The site on this WGR domain-containing protein posed a mixed chemical problem: an exposed strand offered backbone hydrogen bonds, with a hydrophobic patch and both acidic and basic side chains close by. An antibody Fv was edited against this surface. None of these binders was made or assayed, and all structures and binding effects are predictions.

Target sequence: MTPHDGTAAHVRYEIRFQSLFHSGRGLSFPCDAHGRVRVDELSDRARHNFHQAQAMVGREYATPAVQLAELH

Starting Fv: VH: QVQLVESGGGVVQPGRSLRLSCAASGFTISSFAMHWVRQAPGKGLEWVAVMNSGGSNTDYVDSVKGRFTISRDNSKNTLYLQMNRLRAEDTAVYYCARGSKIIDVFKRSPLGYDISVWGQGTTVTVSS VL: DIQMTQSPSSLSASVGDRVTITCRASQGINNNLGWYQQKPGKAPKRLIYAADSLESGVPSRFSGSGSGTEFTLTISSVQPEDFVTYYCLQNYKSKYTFGGGTKVEIK

In silico complex, binder last:
């Protein structure tokens, strides 16, 4: 992962909450390299899901991890 | 895209009132905390007021408490600053600003608001 | 209220110099500090949030560090457009407070 020269447009991170019960399922949210989420910039649905995911770590989801987001 | 446009500035005498408006576009104003920030000529930035996204919680810098009121009209997507009993020291460029809430997933950071988007400002001059 | 002491109030640098600006909070604020740039006659622009997170579209020569009470903005190699004024903002709790500003001037 390499910072872009003068911009960050091509490097994006996400925080991943992986399901403990269903391999390949989980929730991901945009974040910075340190796992900080700008919650006001999420949609209402995404914000609700984010708060639920945080509350359900250890029950529904594994410890979250920061990873690179796929670019289109 | 996201934009804030202030209006309502002007030249007024001390003791008079003025209401500033801030029209928001590209986002719903009631989904964010909103701030007013001012800058006196040749001086630094001074935070003036905040309203949370719910509209129920406001706070002000001490020098304007009891004189200034932050409010909004959700149907017009517009923030206001009512400024009463203006003083010469209220002379400044007034910026409307959108607050941003950041959560550190690993530290559960406190619920303060930073400032992510700024308008271009409207000038208020209070002089006799 | 939380006081933010920003230093220096001004500094002179040549293009290519490393520039360091410091803000000190009167109490612990964890990582609740932002750095802002303001060009003359323009609104401020956020550079850094959460003490060390670089805003999208901000050049990588800018970086932030610190936590608790002492924070630093660094410009690794100052460019002609960087000779403007910088402010820190504590966003730990209202009443929110800016540092006094640092004007970076060309030598």
């Amino acid at each position: 992962m390499t910072p872009h020269d003068g911009t960050a447009a091509h490097v994006r991170y996400e925080i991943r909450f992986q399901s403990l019960f269903h391999s390949g399922r989980g929730l991901s949210f945009p974040c910075d390299a340190h796992g900080r989420v700008r919650v006001d910039e999420l949609s209402d649905r995404a914000r609700h899901n984010f708060h639920q995911a945080q509350a359900m770590v250890g029950r529904e989801y594994a410890t979250p991890a920061v990873q690179l987001a796929e670019l289109h | 895209q996201v934009q804030l446009v202030e209006s309502g500035g002007g030249v007024v005498q001390p003791g008079r009132s003025l209401r500033l408006s801030c029209a928001a576009s590209g986002f719903t104003i009631s989904s964010f905390a909103m701030h007013w920030v001012r800058q006196a000529p040749g001086k630094g930035l001074e935070w003036v007021a905040v309203m949370n996204s719910g509209g129920s919680n406001t706070d002000y810098v001490d020098s304007v408490k009891g004189r200034f009121t932050i409010s909004r009209d959700n149907s017009k997507n517009t923030l206001y600053l009512q400024m009463n009993r203006l003083r010469a020291e209220d002379t400044a460029v007034y910026y409307c600003a959108r607050g941003s809430k950041i959560i550190d997933v690993f530290k559960r950071s406190p619920l303060g608001y930073d400032i992510s988007v700024w308008g271009q400002g409207t000038t208020v001059t209070v002089s006799s | 209220d939380i006081q933010m002491t920003q230093s220096p109030s001004s500094l002179s640098a040549s293009v290519g110099d490393r520039v360091t600006i410091t803000c000190r909070a009167s109490q612990g604020i964890n990582n609740n500090l932002g750095w802002y740039q303001q060009k003359p006659g323009k609104a401020p622009k956020r550079l850094i949030y959460a003490a060390d997170s670089l805003e999208s579209g901000v050049p990588s020569r800018f970086s932030g560090s610190g936590s608790g009470t002492e924070f630093t903005l660094t410009i690794s190699s100052v460019q002609p457009e960087d000779f403007v004024t910088y402010y820190c903002l504590q966003n730990y709790k209202s009443k929110y407070t800016f540092g006094g500003g640092t004007k970076v001037e060309i030598k």

Binder residues are marked VH or VL and numbered sequentially along each chain; unmarked residues belong to the target. In the starting design, the first lead, CDR-H3 paired its backbone with Val39, Val37 and Gly35 through VH Lys101, VH Ile103 and VH Val105. CDR-L2 supplied salt bridges to Arg36 and Arg38.

## Candidate 1

VH S100R with VL S53N was predicted to bind far worse. VH Ser100 had only grazed Asp40 and Glu41, whereas VL Ser53 had hydrogen-bonded to Asp32 and Arg36. No reliable pose emerged to show which edit did the harm.

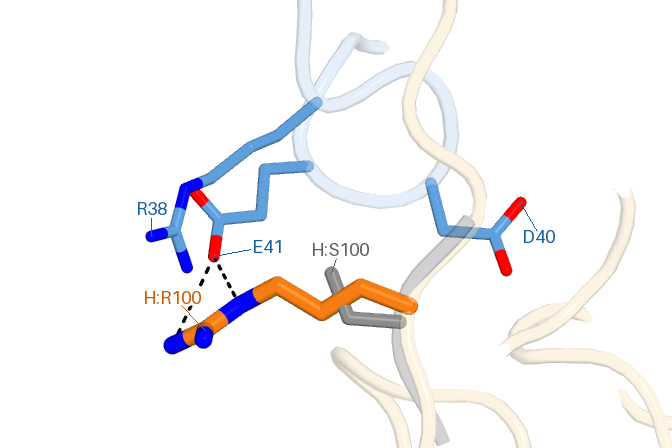
VH S100R beside Arg38, Asp40 and Glu41, with the old side chain gray, the new one orange and target residues blue. Here and below, any dashes link polar atoms that lie close in one sampled model; the text goes by what most predictions agree on, which may be fewer bonds.

## Candidate 2

VH F106Y and VH Y113I were predicted to destabilize the complex greatly. VH Phe106 had rested against Ile15, Gly35, Pro64 and Val66, while VH Tyr113 scarcely reached Asp40. A hydroxyl may suit that nonpolar patch poorly, though the new contacts were uncertain.

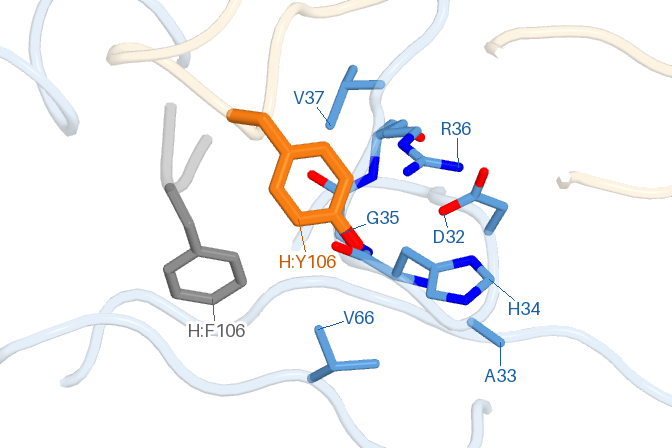
VH F106Y overlaid on the lead's pose, near Gly35, Val37 and Val66.

## Candidate 3

With VH I102V and VH V105I, predicted affinity decreased sharply. VH Ile102 had made only glancing contacts, but VH Val105 had nestled against Ile15, Phe50 and Pro64. An extra carbon may have crowded that spot; the model gave no dependable pose to check.

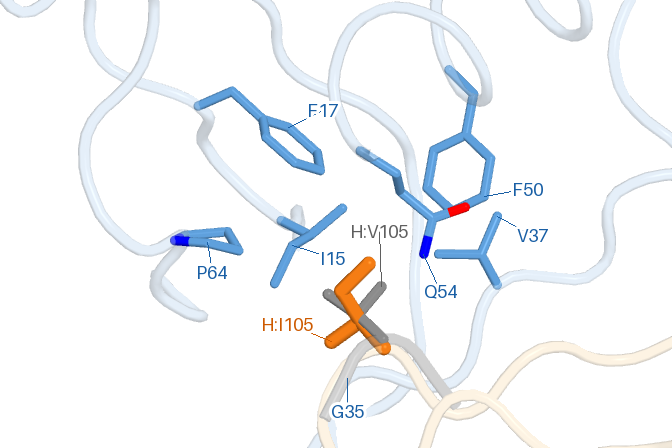
VH V105I among Ile15, Phe17, Phe50 and Pro64.

## Candidate 4

The pair VH D104E and VL D52F was computed to be highly unfavorable. Both aspartates had formed salt bridges with Arg36. The Fv could not be placed reliably, but phenylalanine removed one charge and the longer glutamate may have misplaced the other.

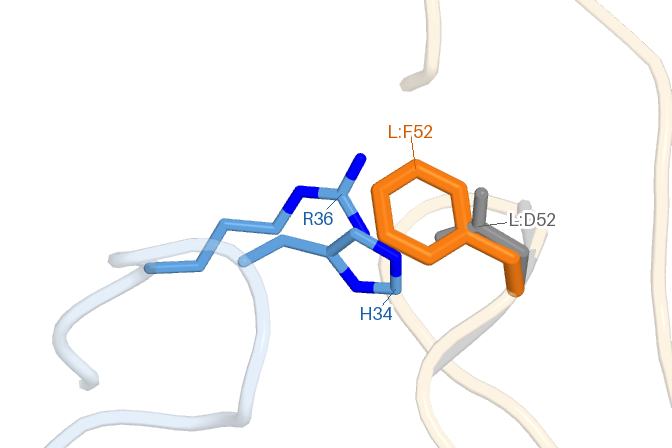
VL D52F overlaid on the lead's pose, beside His34 and Arg36.

## Candidate 5

Combining VH F32Y, VH S100A and VL K95R gave a candidate far inferior by the score. VH Phe32 had leaned on Asp40, while the other two residues had little or no target contact. With no settled pose, the contacts did not explain so large a loss.

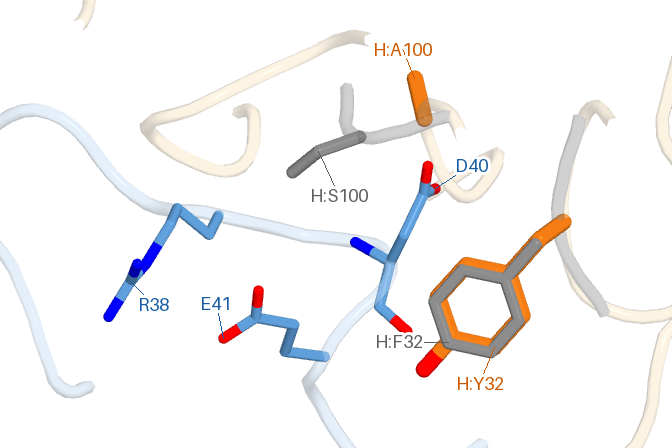
VH S100A and VH F32Y overlaid on the lead's pose, near Arg38, Asp40 and Glu41.

## Candidate 6

VH F32Y, VH G99A and VH K101V were together predicted to bind much worse. All three positions had bordered Asp40, and VH Lys101 had hydrogen-bonded to both Val39 and Asp40. Losing a positive charge near an acidic patch may have contributed, but the new arrangement was unresolved.

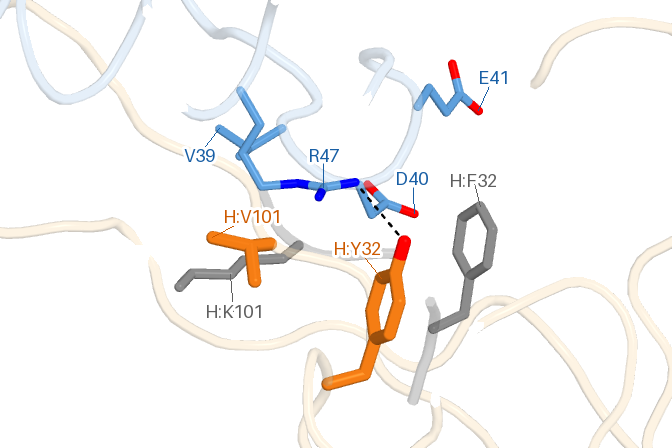
VH K101V and VH F32Y with Val39, Asp40, Glu41 and Arg47.

## Candidate 7

After VH F32M and VH I102S, predicted affinity decreased steeply. The edits removed an aromatic ring from beside Asp40 and a hydrophobic side chain that had brushed Arg36, Val37 and Arg38. Either could have mattered, and no trustworthy pose distinguished them.

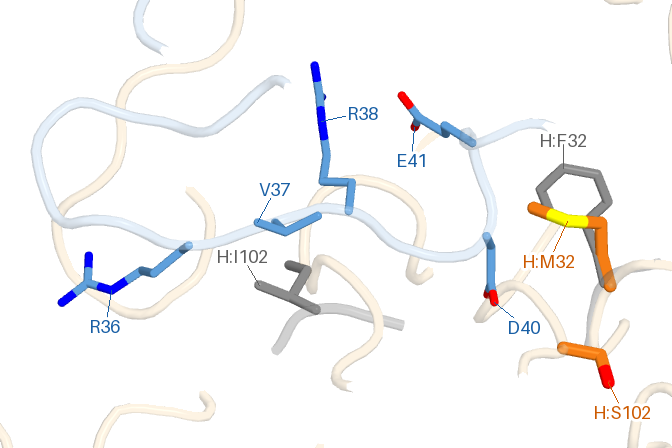
VH I102S and VH F32M overlaid on the lead's pose, near Arg36, Arg38 and Asp40.

## Candidate 8

VH D104E, now with VL S56E, was predicted to destabilize the complex severely. The binding mode was uncertain. Since VL Ser56 had no lasting target contact, a disturbed salt bridge from VH Asp104 to Arg36 seemed the likelier cause. The starting design remained the current lead.

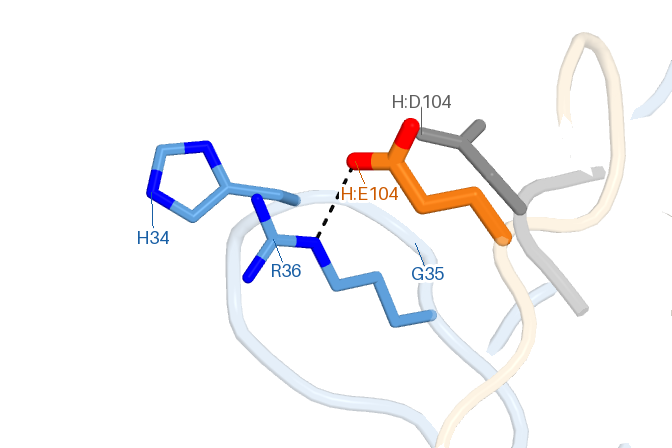
VH D104E next to His34, Gly35 and Arg36.

## Candidate 9

VH S53K with VL N31K was predicted to bind better and became the current lead. VH Ser53 had made no steady contact, but VH Lys53 formed a salt bridge with Asp40. VL Tyr49 and VL Ser53 also gained hydrogen bonds to Asp32 and His34, respectively. These gains apparently outweighed the like charges placed together: VH Lys53 near Arg47, and VL Lys31 near Arg36, which the asparagine had only skimmed.

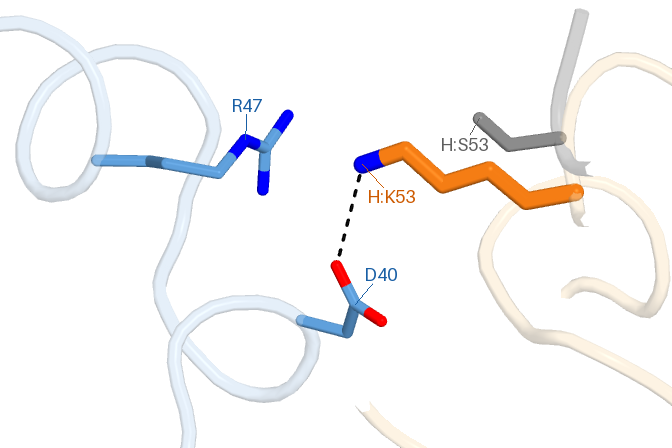
VH S53K with Asp40 and Arg47.

## Candidate 10

VH K101V plus VL D52S was computed to be strongly unfavorable. Serine could not keep the salt bridge from VL Asp52 to Arg36, and valine changed a residue paired with the target strand. Both were plausible causes, although the complex had no well-defined pose.

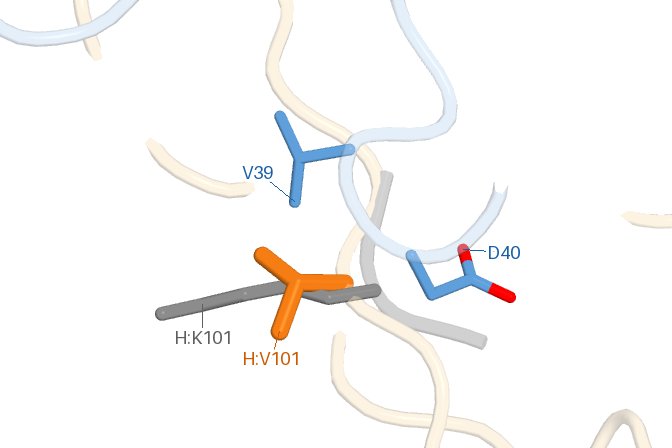
VH K101V beside Val39 and Asp40.

## Candidate 11

The reversion VH K53S, together with VH K101V, was far inferior by the score. Valine kept the backbone pairing and packing with Val39 but lost the hydrogen bond to Asp40, and the reversion removed the salt bridge to that residue. VH Arg98 also lost a salt bridge with Glu41. A new hydrogen bond from VH Ser116 to Asp40 evidently did not compensate.

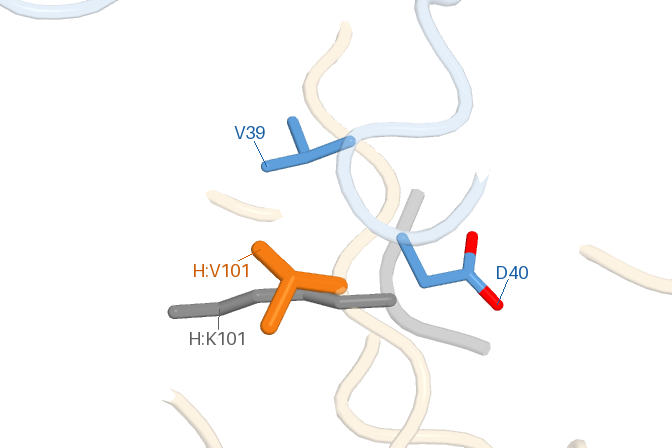
VH K101V shown with Val39 and Asp40.

## Candidate 12

With VH G99A and VH F106L, predicted affinity increased, and both edits were carried forward. Leucine kept contact with Ile15 and Val66 but gave up Gly35 and Pro64, while VH Ala99 just reached Asp40. Elsewhere, VH Ser100 gained a hydrogen bond to the Asp40 backbone, VH Ile102 met Arg38 and VH Val105 met Val37. The loop may have seated more closely, through either edit or both.

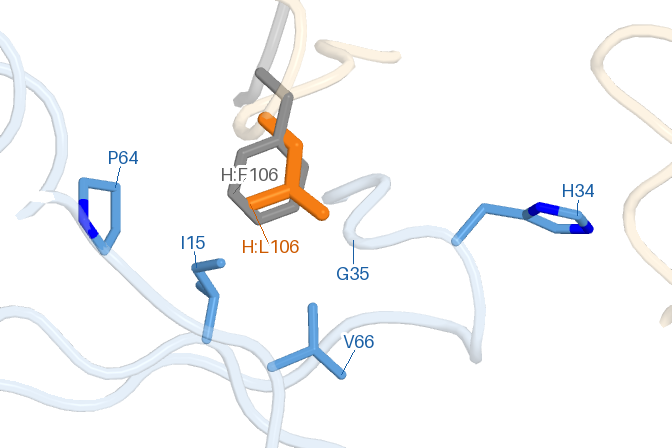
VH F106L among Ile15, Gly35, Pro64 and Val66.

## Candidate 13

VH A99H and VH L106M were predicted to bind far worse. No credible pose was found. Histidine may have been too bulky where glycine and alanine had fitted, or flexible methionine may have covered Ile15 and Val66 less well than leucine.

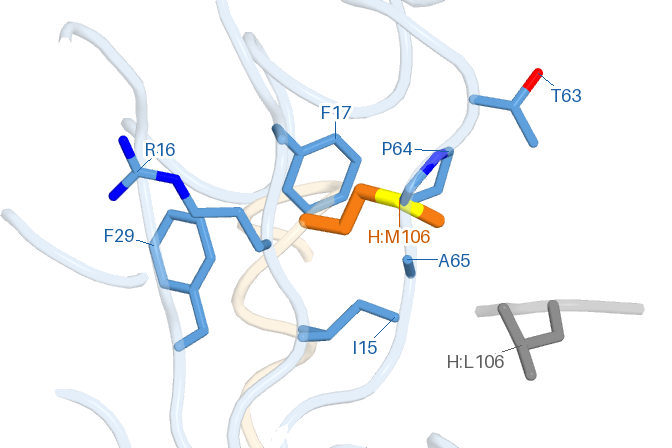
VH L106M overlaid on the lead's pose, near Ile15, Phe17 and Pro64.

## Candidate 14

VH S100A with VL Y49W left predicted affinity about unchanged, so the current lead stood. Alanine exchanged the hydrogen bond to the Asp40 backbone for contact with Glu41. Tryptophan lost the tyrosine's hydrogen bond to Asp32 but lay across Asp32, Arg36 and Arg38. Gains and losses seem to have balanced.

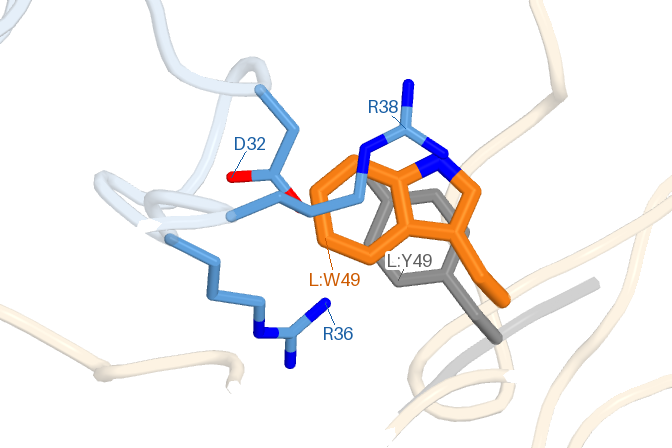
VL Y49W with Asp32, Arg36 and Arg38.

## Candidate 15

VH S100V, VH D114S and VL Y96Q were predicted to stabilize the complex, and this candidate became the current lead. Valine traded the serine's hydrogen bond for packing against Arg38, Asp40 and Glu41, plausibly using the carbon portions of those charged residues. The other two positions had no steady target contact before or after, but indirect effects could not be excluded.

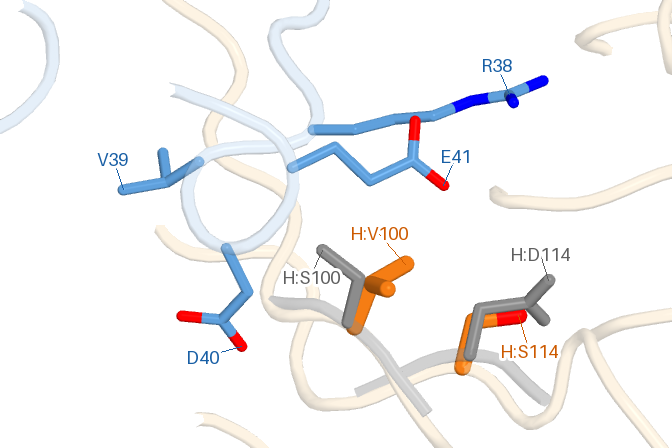
VH S100V and VH D114S with Arg38, Val39, Asp40 and Glu41.

## Candidate 16

The set VH I103F, VH V105Y and VL S56T was computed to be very unfavorable. Backbone pairing survived, but VH Phe103 lost the packing against Val39 and Phe50. VH Tyr105 kept Val37 and Phe50 and reached Gln54, while losing Ile15, Phe17 and Pro64. The rings probably fitted this patch poorly; VL Thr56 merely grazed Arg38.

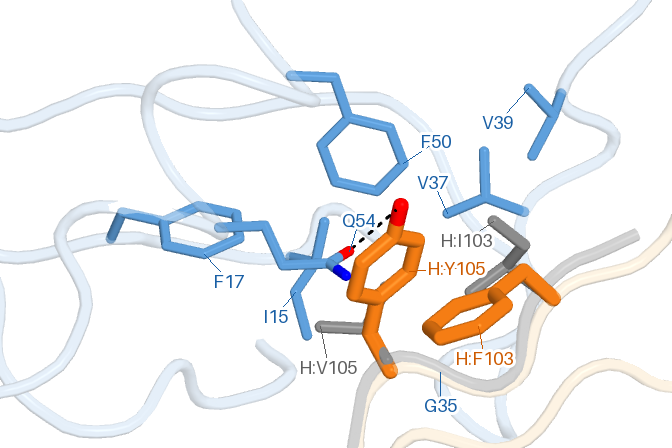
VH V105Y and VH I103F among Ile15, Phe17, Val39, Phe50 and Gln54.

## Candidate 17

VH R108G with VH L111V was predicted to bind worse. VH Arg108 had hydrogen-bonded to the Gln54 backbone, and VH Leu111 had rested on Arg36. Neither shorter replacement held a steady contact, which probably accounted for the decline.

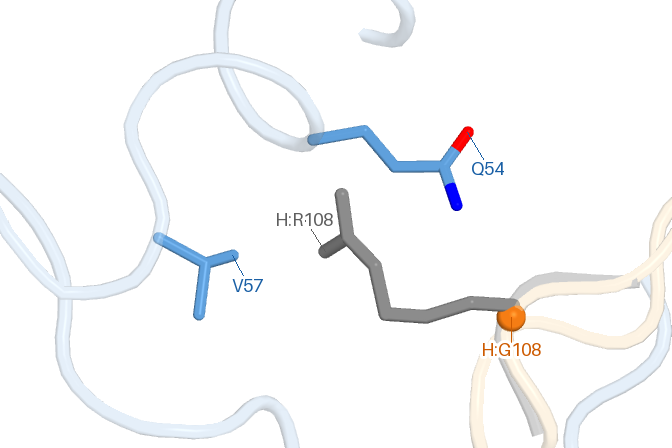
VH R108G near Gln54 and Val57.

## What the predictions favor

Candidate 15 was the best design, predicted to bind far better than the start, with a confidently modelled interface. It carried VH S53K, G99A, S100V, F106L and D114S, together with VL N31K and Y96Q.

Final Fv: VH: QVQLVESGGGVVQPGRSLRLSCAASGFTISSFAMHWVRQAPGKGLEWVAVMNKGGSNTDYVDSVKGRFTISRDNSKNTLYLQMNRLRAEDTAVYYCARAVKIIDVLKRSPLGYSISVWGQGTTVTVSS VL: DIQMTQSPSSLSASVGDRVTITCRASQGINKNLGWYQQKPGKAPKRLIYAADSLESGVPSRFSGSGSGTEFTLTISSVQPEDFVTYYCLQNYKSKQTFGGGTKVEIK

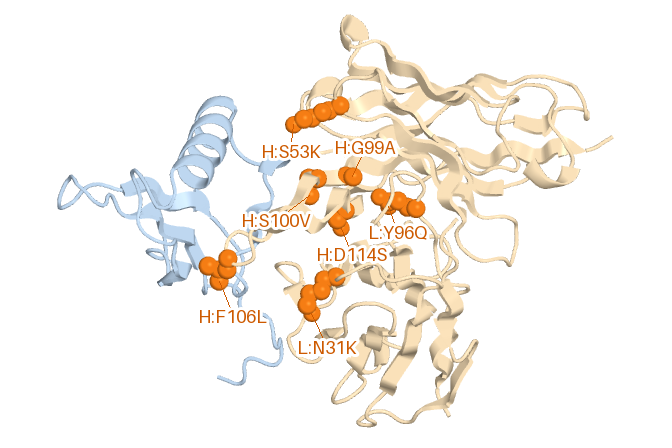
The final complex, with the target pale blue, the binder pale orange and side chains that differ from the start as orange spheres.

The predictions favored a CDR-H3 that paired with the target backbone through VH positions 101, 103 and 105. They favored branched aliphatic side chains on the hydrophobic patch: VH Ile103 against Val39 and Phe50, VH Val105 at the center, and VH Leu106 against Ile15 and Val66.

Around this core, the preferred designs matched charges. VH Asp104 and VL Asp52 held Arg36, VL Glu55 held Arg38, and VH Lys53 reached Asp40. They also had a small residue at VH 99, valine at VH 100, hydroxyls at VL 49 and VL 53 for Asp32, and the reach of VH Arg108 and VH Leu111.

The predictions argued against enlarging VH 103 or VH 105, altering the aspartates at Arg36, replacing VH Phe32 with tyrosine or methionine, and putting valine at VH 101. Every candidate combined edits, so these single-position preferences remain inferences.